The target is a bacterial protein, or perhaps one domain of it, annotated as containing a prokaryotic glutathione synthetase ATP-binding domain. The site is a largely nonpolar helical surface near its C-terminus, together with the loop leading into it.

The target's sequence: MQPFLPRVLDEGEYSVIFFLGEYSHALLKTPKHGDFRVQEEHGGRITRVHATDALLDAARRALAPVAPVPLYARADFVRDDGAFLLMELELIEPALYFRMDESAPARFADALVAWMAEVSI

We start from this 63-residue minibinder: QLEYSIRIRRTRDRRGDILTEIVIDIRQPDPRDPGTIRLRHVNVVINVDRDLIQIRRRDRYVQ

Backbone model:
């Protein structure tokens, strides 16, 4: 068995957020040692990204077996060569990074209405 | 038929944290008693700076 290659973490970790199974927003957490050599240190960096088709496909596949469809979910990935490797799928009180997308609260509100209309408890 | 409203606004708390408040009001037939209307009030507070979410719900029933 080959040892784990340290280069897997160079790009950082992607997070894809879903509300009621629908893609809302994505972000990338990068190590503070990346291309930051020119500027002041700010600790780790979190930036808003748009999920590419490959990332979104991987995230949808990770979420697909989860039933019933959760009100919210976060799937975390690292890029491994040309594919995305699932690191974690968080369904219970995950950080949802609402600060990354000003439209995310509205998407969540729409999802919550739909969720409550289907779940009559 | 399902009738609802959504209101979203941004405020600040005493610490200066940005809060997003979502108020949802839903009017729907009670699935257990179709002659009764279920009035649902939902308040969601998102602390954007701390990435925290709180959901509070209250239901009332009218005929």
């Amino acid at each position: 068995m080959q040892p784990f290659l340290p280069r897997v973490l160079d790009e950082g970790e992607y997070s894809v957020i879903f509300f009621l199974g629908e893609y809302s927003h994505a972000l990338l957490k990068t190590p503070k040692h990346g291309d930051f050599r020119v500027q002041e240190e700010h600790g780790g960096r979190i930036t808003r990204v748009h999920a590419t088709d490959a990332l979104l496909d991987a995230a949808r596949r990770a979420l697909a077996p989860v039933a019933p469809v959760p009100l919210y979910a976060r799937a975390d990935f690292v890029r491994d060569d040309g594919a995305f490797l699932l690191m974690e799928l968080e369904l219970i009180e995950p950080a949802l990074y609402f600060r990354m997308d000003e439209s995310a609260p509205a998407r969540f509100a729409d999802a919550l209405v739909a969720w409550m209309a289907e779940v009559s408890i | 038929q399902l009738e609802y409203s959504i209101r979203i606004r941004r405020t600040r708390d005493r610490r200066g944290d940005i809060l997003t408040e979502i108020v949802i009001d839903i009017r729907q037939p009670d699935p257990r008693d179709p002659g009764t209307i279920r009035l649902r009030h939902v308040n969601v507070v998102i602390n954007v700076d701390r990435d925290l979410i709180q959901i509070r719900r209250r239901d009332r029933y009218v005929q």

The binder lays four strands against the site. They cover target residues P105, A106, A109, L112, V113, M116 and A117, and reach across to the stretch from A95 to R99. All the structures and outcomes here come from computation, and none from experiment. Every mutation is in the binder, and each variant is built on, and compared with, the best design so far.

We begin with Y4->W, in the first strand, where the tyrosine rests on target V113. Predicted affinity is much lower. Tryptophan still touches V113, so the contacts alone don't explain the drop, though its larger double ring may fit poorly here.

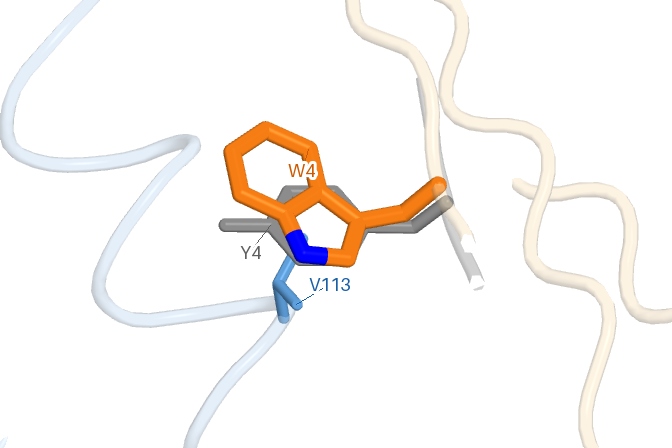
Y4->W beside target V113, with the old side chain in gray, the new one in orange and the target's residues in blue. Each close-up shows one of several predicted models, with close polar atoms joined by dashes; only those that persist from model to model count as bonds in the text.

Q1->G removes the side chain of the N-terminal residue, which has no lasting contact with the target. The mutation is predicted to be tolerated, without any gain. Glycine makes no contact either, and although binder I53 picks up target L96, we keep the starting design.

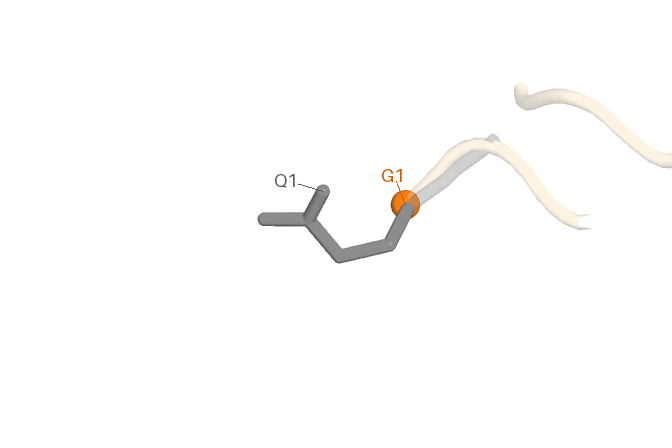
Q1->G, with no target residue near enough to draw.

I18->S changes a second-strand isoleucine that also makes no steady contact. Predicted affinity is higher, and this becomes the best design so far. The serine stays off the target, but binder R10 now hydrogen-bonds to the backbone of target E102, and binder V44 meets target F108. The benefit is probably indirect, perhaps a shift in how the strands settle.

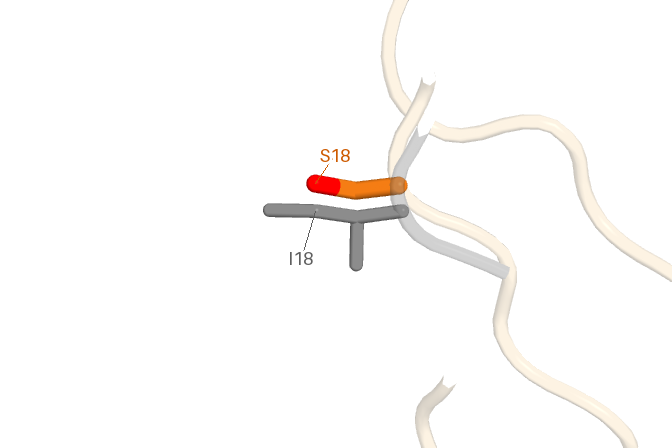
I18->S, with no target residue close enough to be shown.

Y4->M replaces the ring lying on target V113 with a flexible, nonpolar chain. This is predicted to be severely damaging. The binder can no longer be placed on the target with confidence, so we have no new contacts to interpret. Together with tryptophan, it suggests that hydrophobicity alone is not enough at position 4.

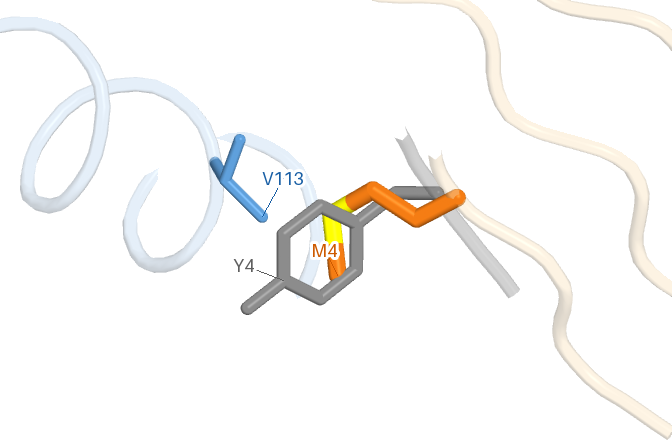
Y4->M and target V113.

Further along that strand, I6->N alters a residue nestled against target A109 and V113. Here predicted affinity is lower. Asparagine only grazes target A109 and D110. Binder Y4 gains a hydrogen bond to target D110 and binder I55 reaches target L112, but binder I24 loses L112, I26 loses target M116, and R40 loses its hydrogen bond to the M116 backbone. A polar amide on this nonpolar patch seems to unsettle the neighboring packing.

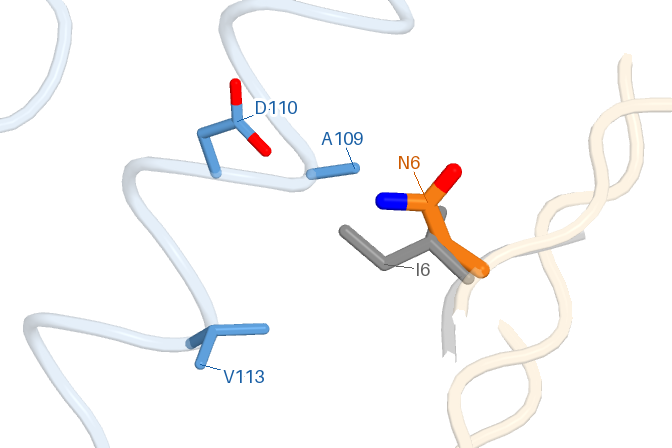
I6->N with target A109, D110 and V113.

V48->L lengthens a loop residue that leans on target R99. The mutation is predicted to be advantageous, and we carry it forward. Leucine keeps R99 and also reaches target F98. The extra carbon plausibly lets it span both the aromatic ring and the nonpolar stem of the arginine.

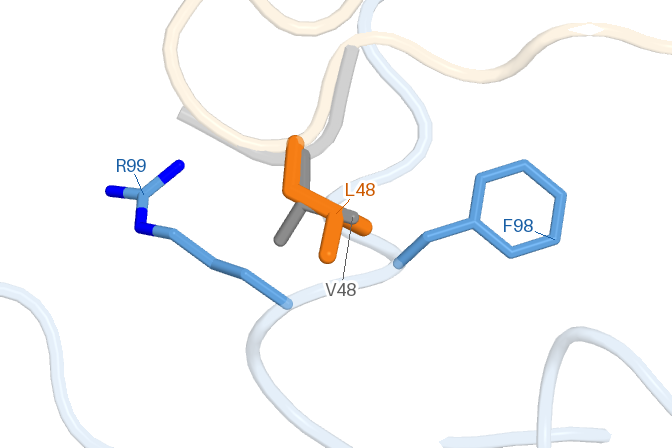
V48->L next to target F98 and R99.

In the third strand, V45->T changes a valine with no stable target contact. Predicted affinity is about the same. Threonine makes no contact either, and its similar, branched shape suits a strand. We stay with valine.

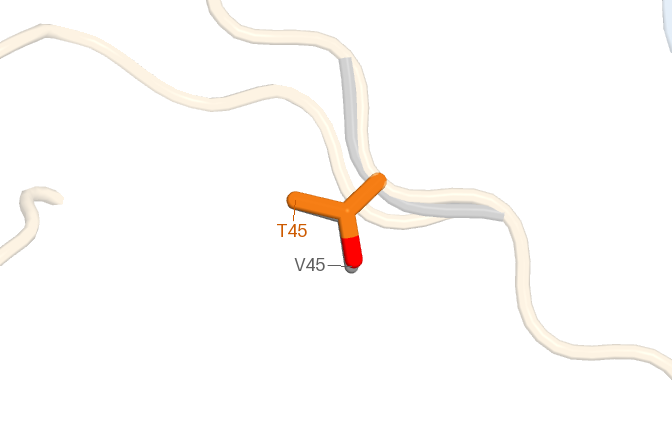
V45->T, with no target residue within drawing distance.

Now consider Y4->H + D25->N + I53->F. Binder Y4 lies on target V113, D25 has no steady partner, and I53, in the fourth strand, touches target F98 and F108. Predicted affinity is higher, so all three mutations enter the best design so far. Histidine keeps V113, asparagine stays clear of the target, and phenylalanine takes new partners, target Y72 and L96. A ring reaching that aromatic and aliphatic pair is an appealing explanation, but the mutations arrive together and we can't credit any one of them.

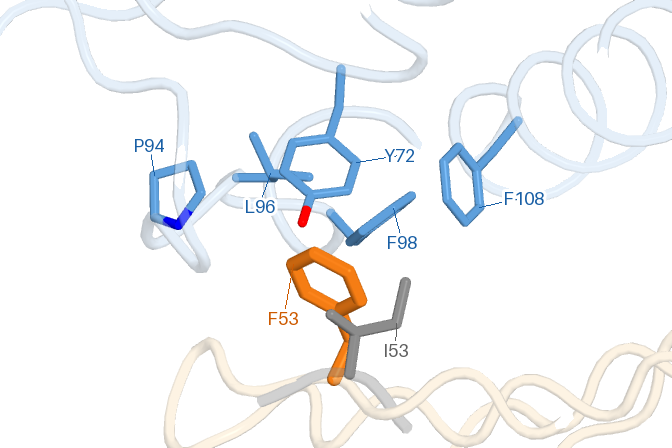
I53->F among target Y72, P94, L96, F98 and F108.

I46->V trims a third-strand side chain that sits on target F98. The trim is predicted to be tolerated, though it brings no advantage and isn't kept. Valine still reaches F98, and binder I8 adds target P105. The missing methyl group appears dispensable.

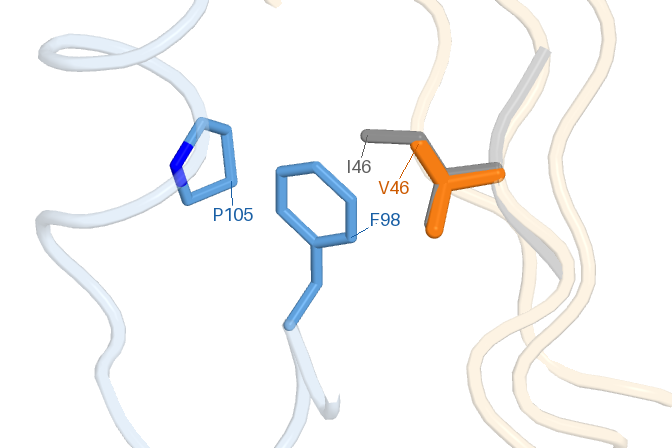
Binder I46->V with target F98 and P105.

In H4->F + Q28->S + F53->V, the histidine is on target V113, the glutamine has no steady contact, and the phenylalanine is against target Y72 and L96. The combination is predicted to be damaging. F4 retains V113 and S28 remains out of contact, while V53 gives up both partners for target F98. Binder I55 loses target F108, although binder D51 gains a hydrogen bond to the backbone of target Y97. Poorer filling around position 53 could be responsible, but so could the other mutations.

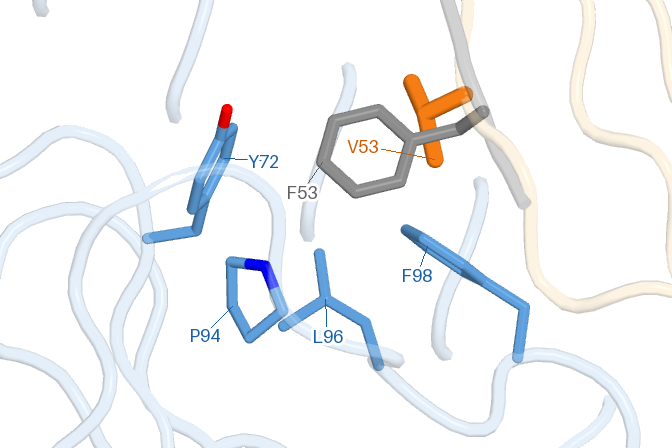
F53->V with target Y72, P94, L96 and F98.

R40->W + D51->R + R57->L replaces three charged residues. Both arginines lie against target M116, with R40 also hydrogen-bonding to its backbone. D51 touches target A95 and Y97 and forms a salt bridge with target R99. Predicted affinity is lower for this variant. W40 and L57 still touch M116, but the hydrogen bond is gone. R51 keeps only Y97 and brings a positive charge close to R99. Binder V42 also loses M116, while binder I8 gains target P105. Trading attraction for repulsion is a likely cost, though it isn't isolated here.

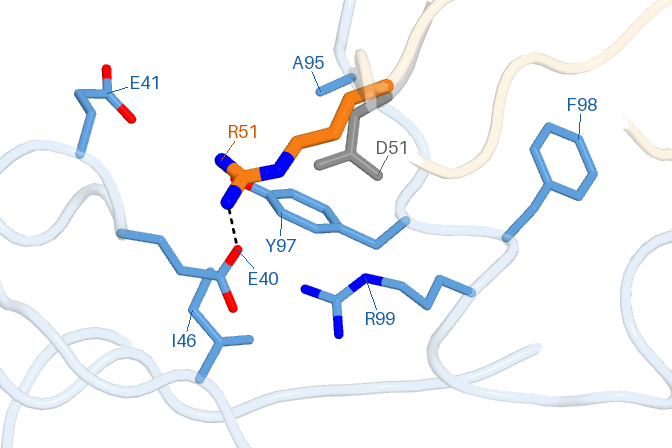
D51->R surrounded by target E40, E41, I46, A95, Y97, F98 and R99.

I26->T puts a smaller, more polar residue where the second strand meets target M116. Predicted affinity is essentially unchanged. Threonine hardly reaches M116, but binder L2 now does, and binder I46 gains target P105. These contacts may make up the difference. Isoleucine stays.

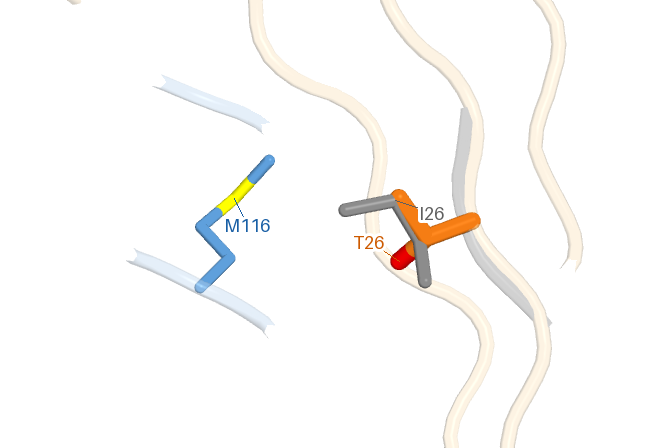
I26->T beside target M116.

T20->E introduces a negative charge at a residue resting on target P105. This is predicted to be tolerated, with no benefit, so we keep threonine. Glutamate maintains the contact, perhaps with its methylene groups against the proline and its charge toward solvent.

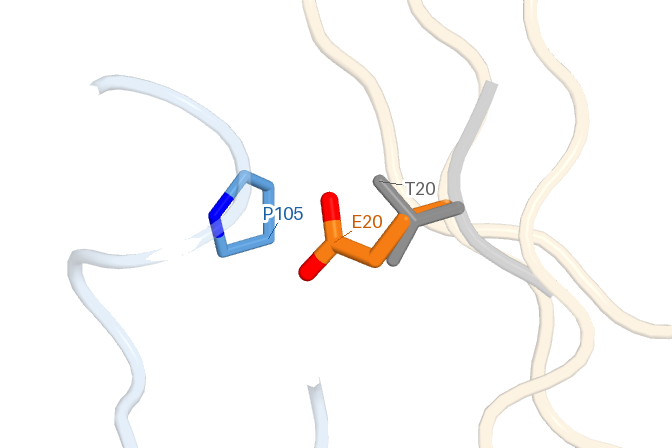
T20->E next to target P105.

I22->L moves the branch point of a side chain lying over target P105 and A109. We see no real change in predicted affinity. Leucine holds both partners, while binder I24 loses target V113 and binder V42 loses target M116. Either isomer seems able to cover this spot, and the mutation is set aside.

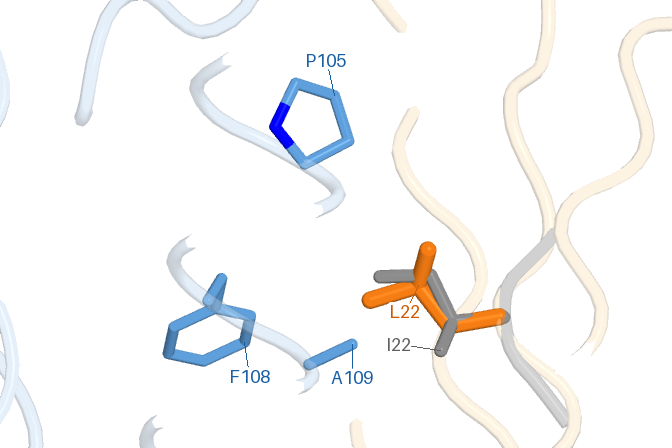
I22->L with target P105, F108 and A109.

L2->F + T20->D + V44->A changes residues that touch target A117, P105 and F108, respectively. Together they are predicted to be neutral, and none is kept. F2 spreads over target V113 as well as A117, D20 stays on P105, and A44 only brushes target F108 and L112. Binder R40 gains a hydrogen bond to the backbone of target V119, binder I55 gains L112, and binder I22 loses P105. Gains and losses may cancel, so we can't call each mutation harmless alone.

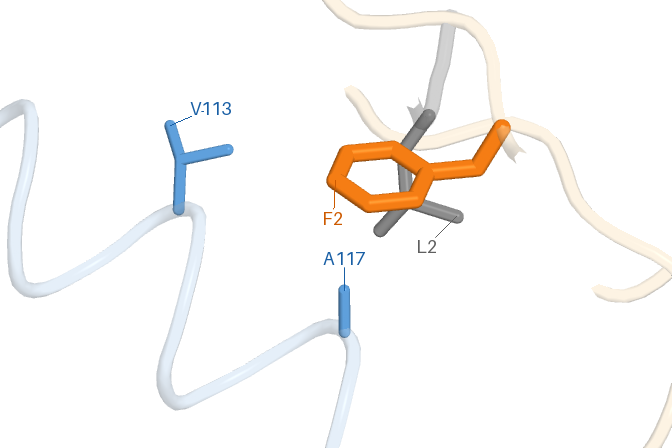
L2->F alongside target V113 and A117.

With H4->F + I6->Y + I55->V, we change the histidine on target V113, the isoleucine on target A109 and V113, and the isoleucine on target F108. Predicted affinity comes out lower. F4 keeps V113. Y6 keeps A109 but leaves V113 for target D110, to which it hydrogen-bonds, and V55 loses F108 and just skims target L112. Binder F53 picks up F108, and binder I46 picks up target P105. Like asparagine, tyrosine at position 6 gives up V113, which may matter more than a new hydrogen bond. But F4 was also in an earlier losing combination, so the cause remains open.

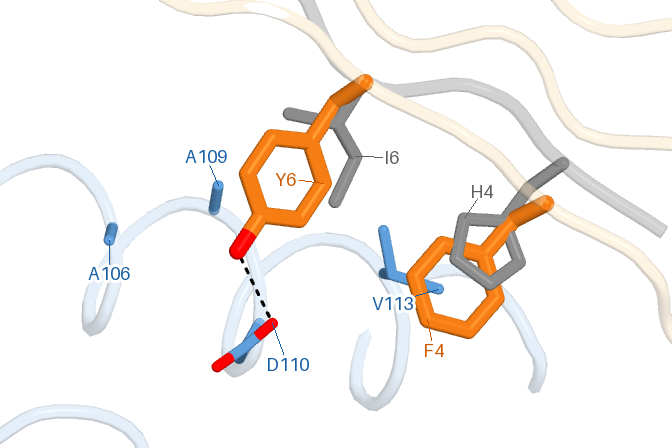
I6->Y + H4->F with target A106, A109, D110 and V113.

I8->L alters the first-strand residue over target A106. The swap is predicted to be tolerated. Leucine touches target P105 as well as A106, and binder I46 also reaches P105, yet the extra contacts bring no predicted gain. We retain isoleucine.

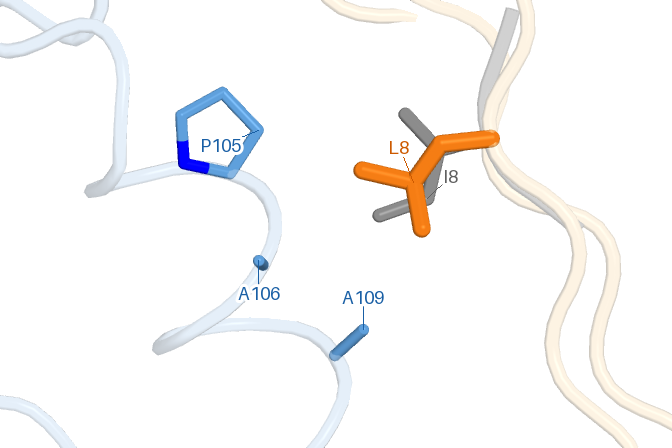
I8->L near target P105, A106 and A109.

D51->V removes the charge from the aspartate that touches target A95 and Y97 and pairs with target R99. Predicted affinity is far lower. Valine keeps only A95, losing both the salt bridge and Y97. Since this mutation stands alone, it shows that the position matters to the prediction. The carboxylate is the likely reason, which also fits the loss in the variant carrying arginine here.

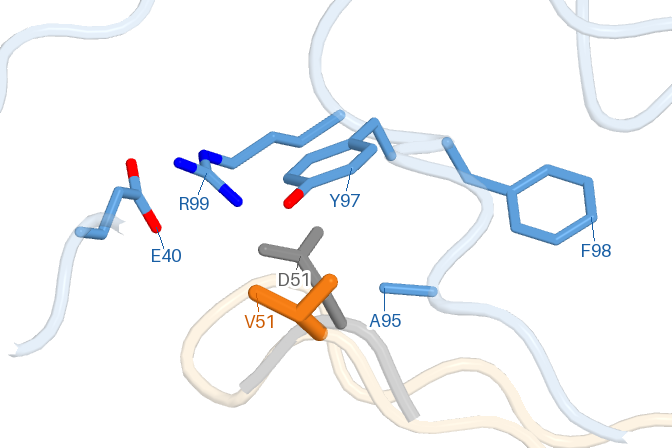
D51->V with target E40, A95, Y97, F98 and R99.

The best design overall carries Y4->H + I18->S + D25->N + V48->L + I53->F. Its predicted affinity is much higher than that of the starting design, and its interface is modelled with confidence.

Its sequence: QLEHSIRIRRTRDRRGDSLTEIVINIRQPDPRDPGTIRLRHVNVVINLDRDLFQIRRRDRYVQ

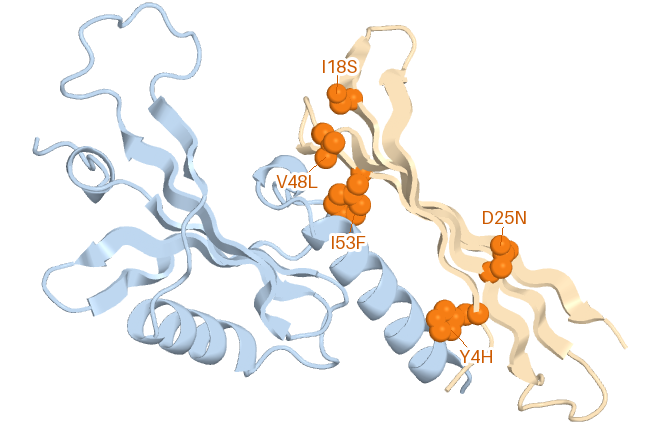
The final complex, with the target in pale blue, the binder in pale orange and the side chains that differ from the start as orange spheres.

So what does this target want from a binder? Along its helix, the predictions favor aliphatic side chains, with binder I6, I22 and I24 covering target A109, L112 and V113. Position 6 does best as isoleucine, and a polar amide there is one to avoid. Position 4, on target V113, is selective: tyrosine and histidine both appear in favored designs, tryptophan and methionine are predicted to be very damaging, and phenylalanine is doubtful.

At the other end of the site, the predictions favor aspartate at binder position 51, opposite target R99, and argue against valine and probably a positive charge. Leucine at 48 is preferred to valine, spanning target F98 and R99. The best design also has phenylalanine at 53 against target Y72 and L96, isoleucine at 55 on target F108, and arginine at 40 bonded to the backbone of target M116, though these positions were only changed in combinations.

Binder positions 8, 20, 22, 26 and 46 accept the replacements tried with little predicted effect, and serine at 18 is favored without touching the target. Above all, the predictions favor a snug fit on the helix, nonpolar cover for target F98, and a negative charge facing target R99.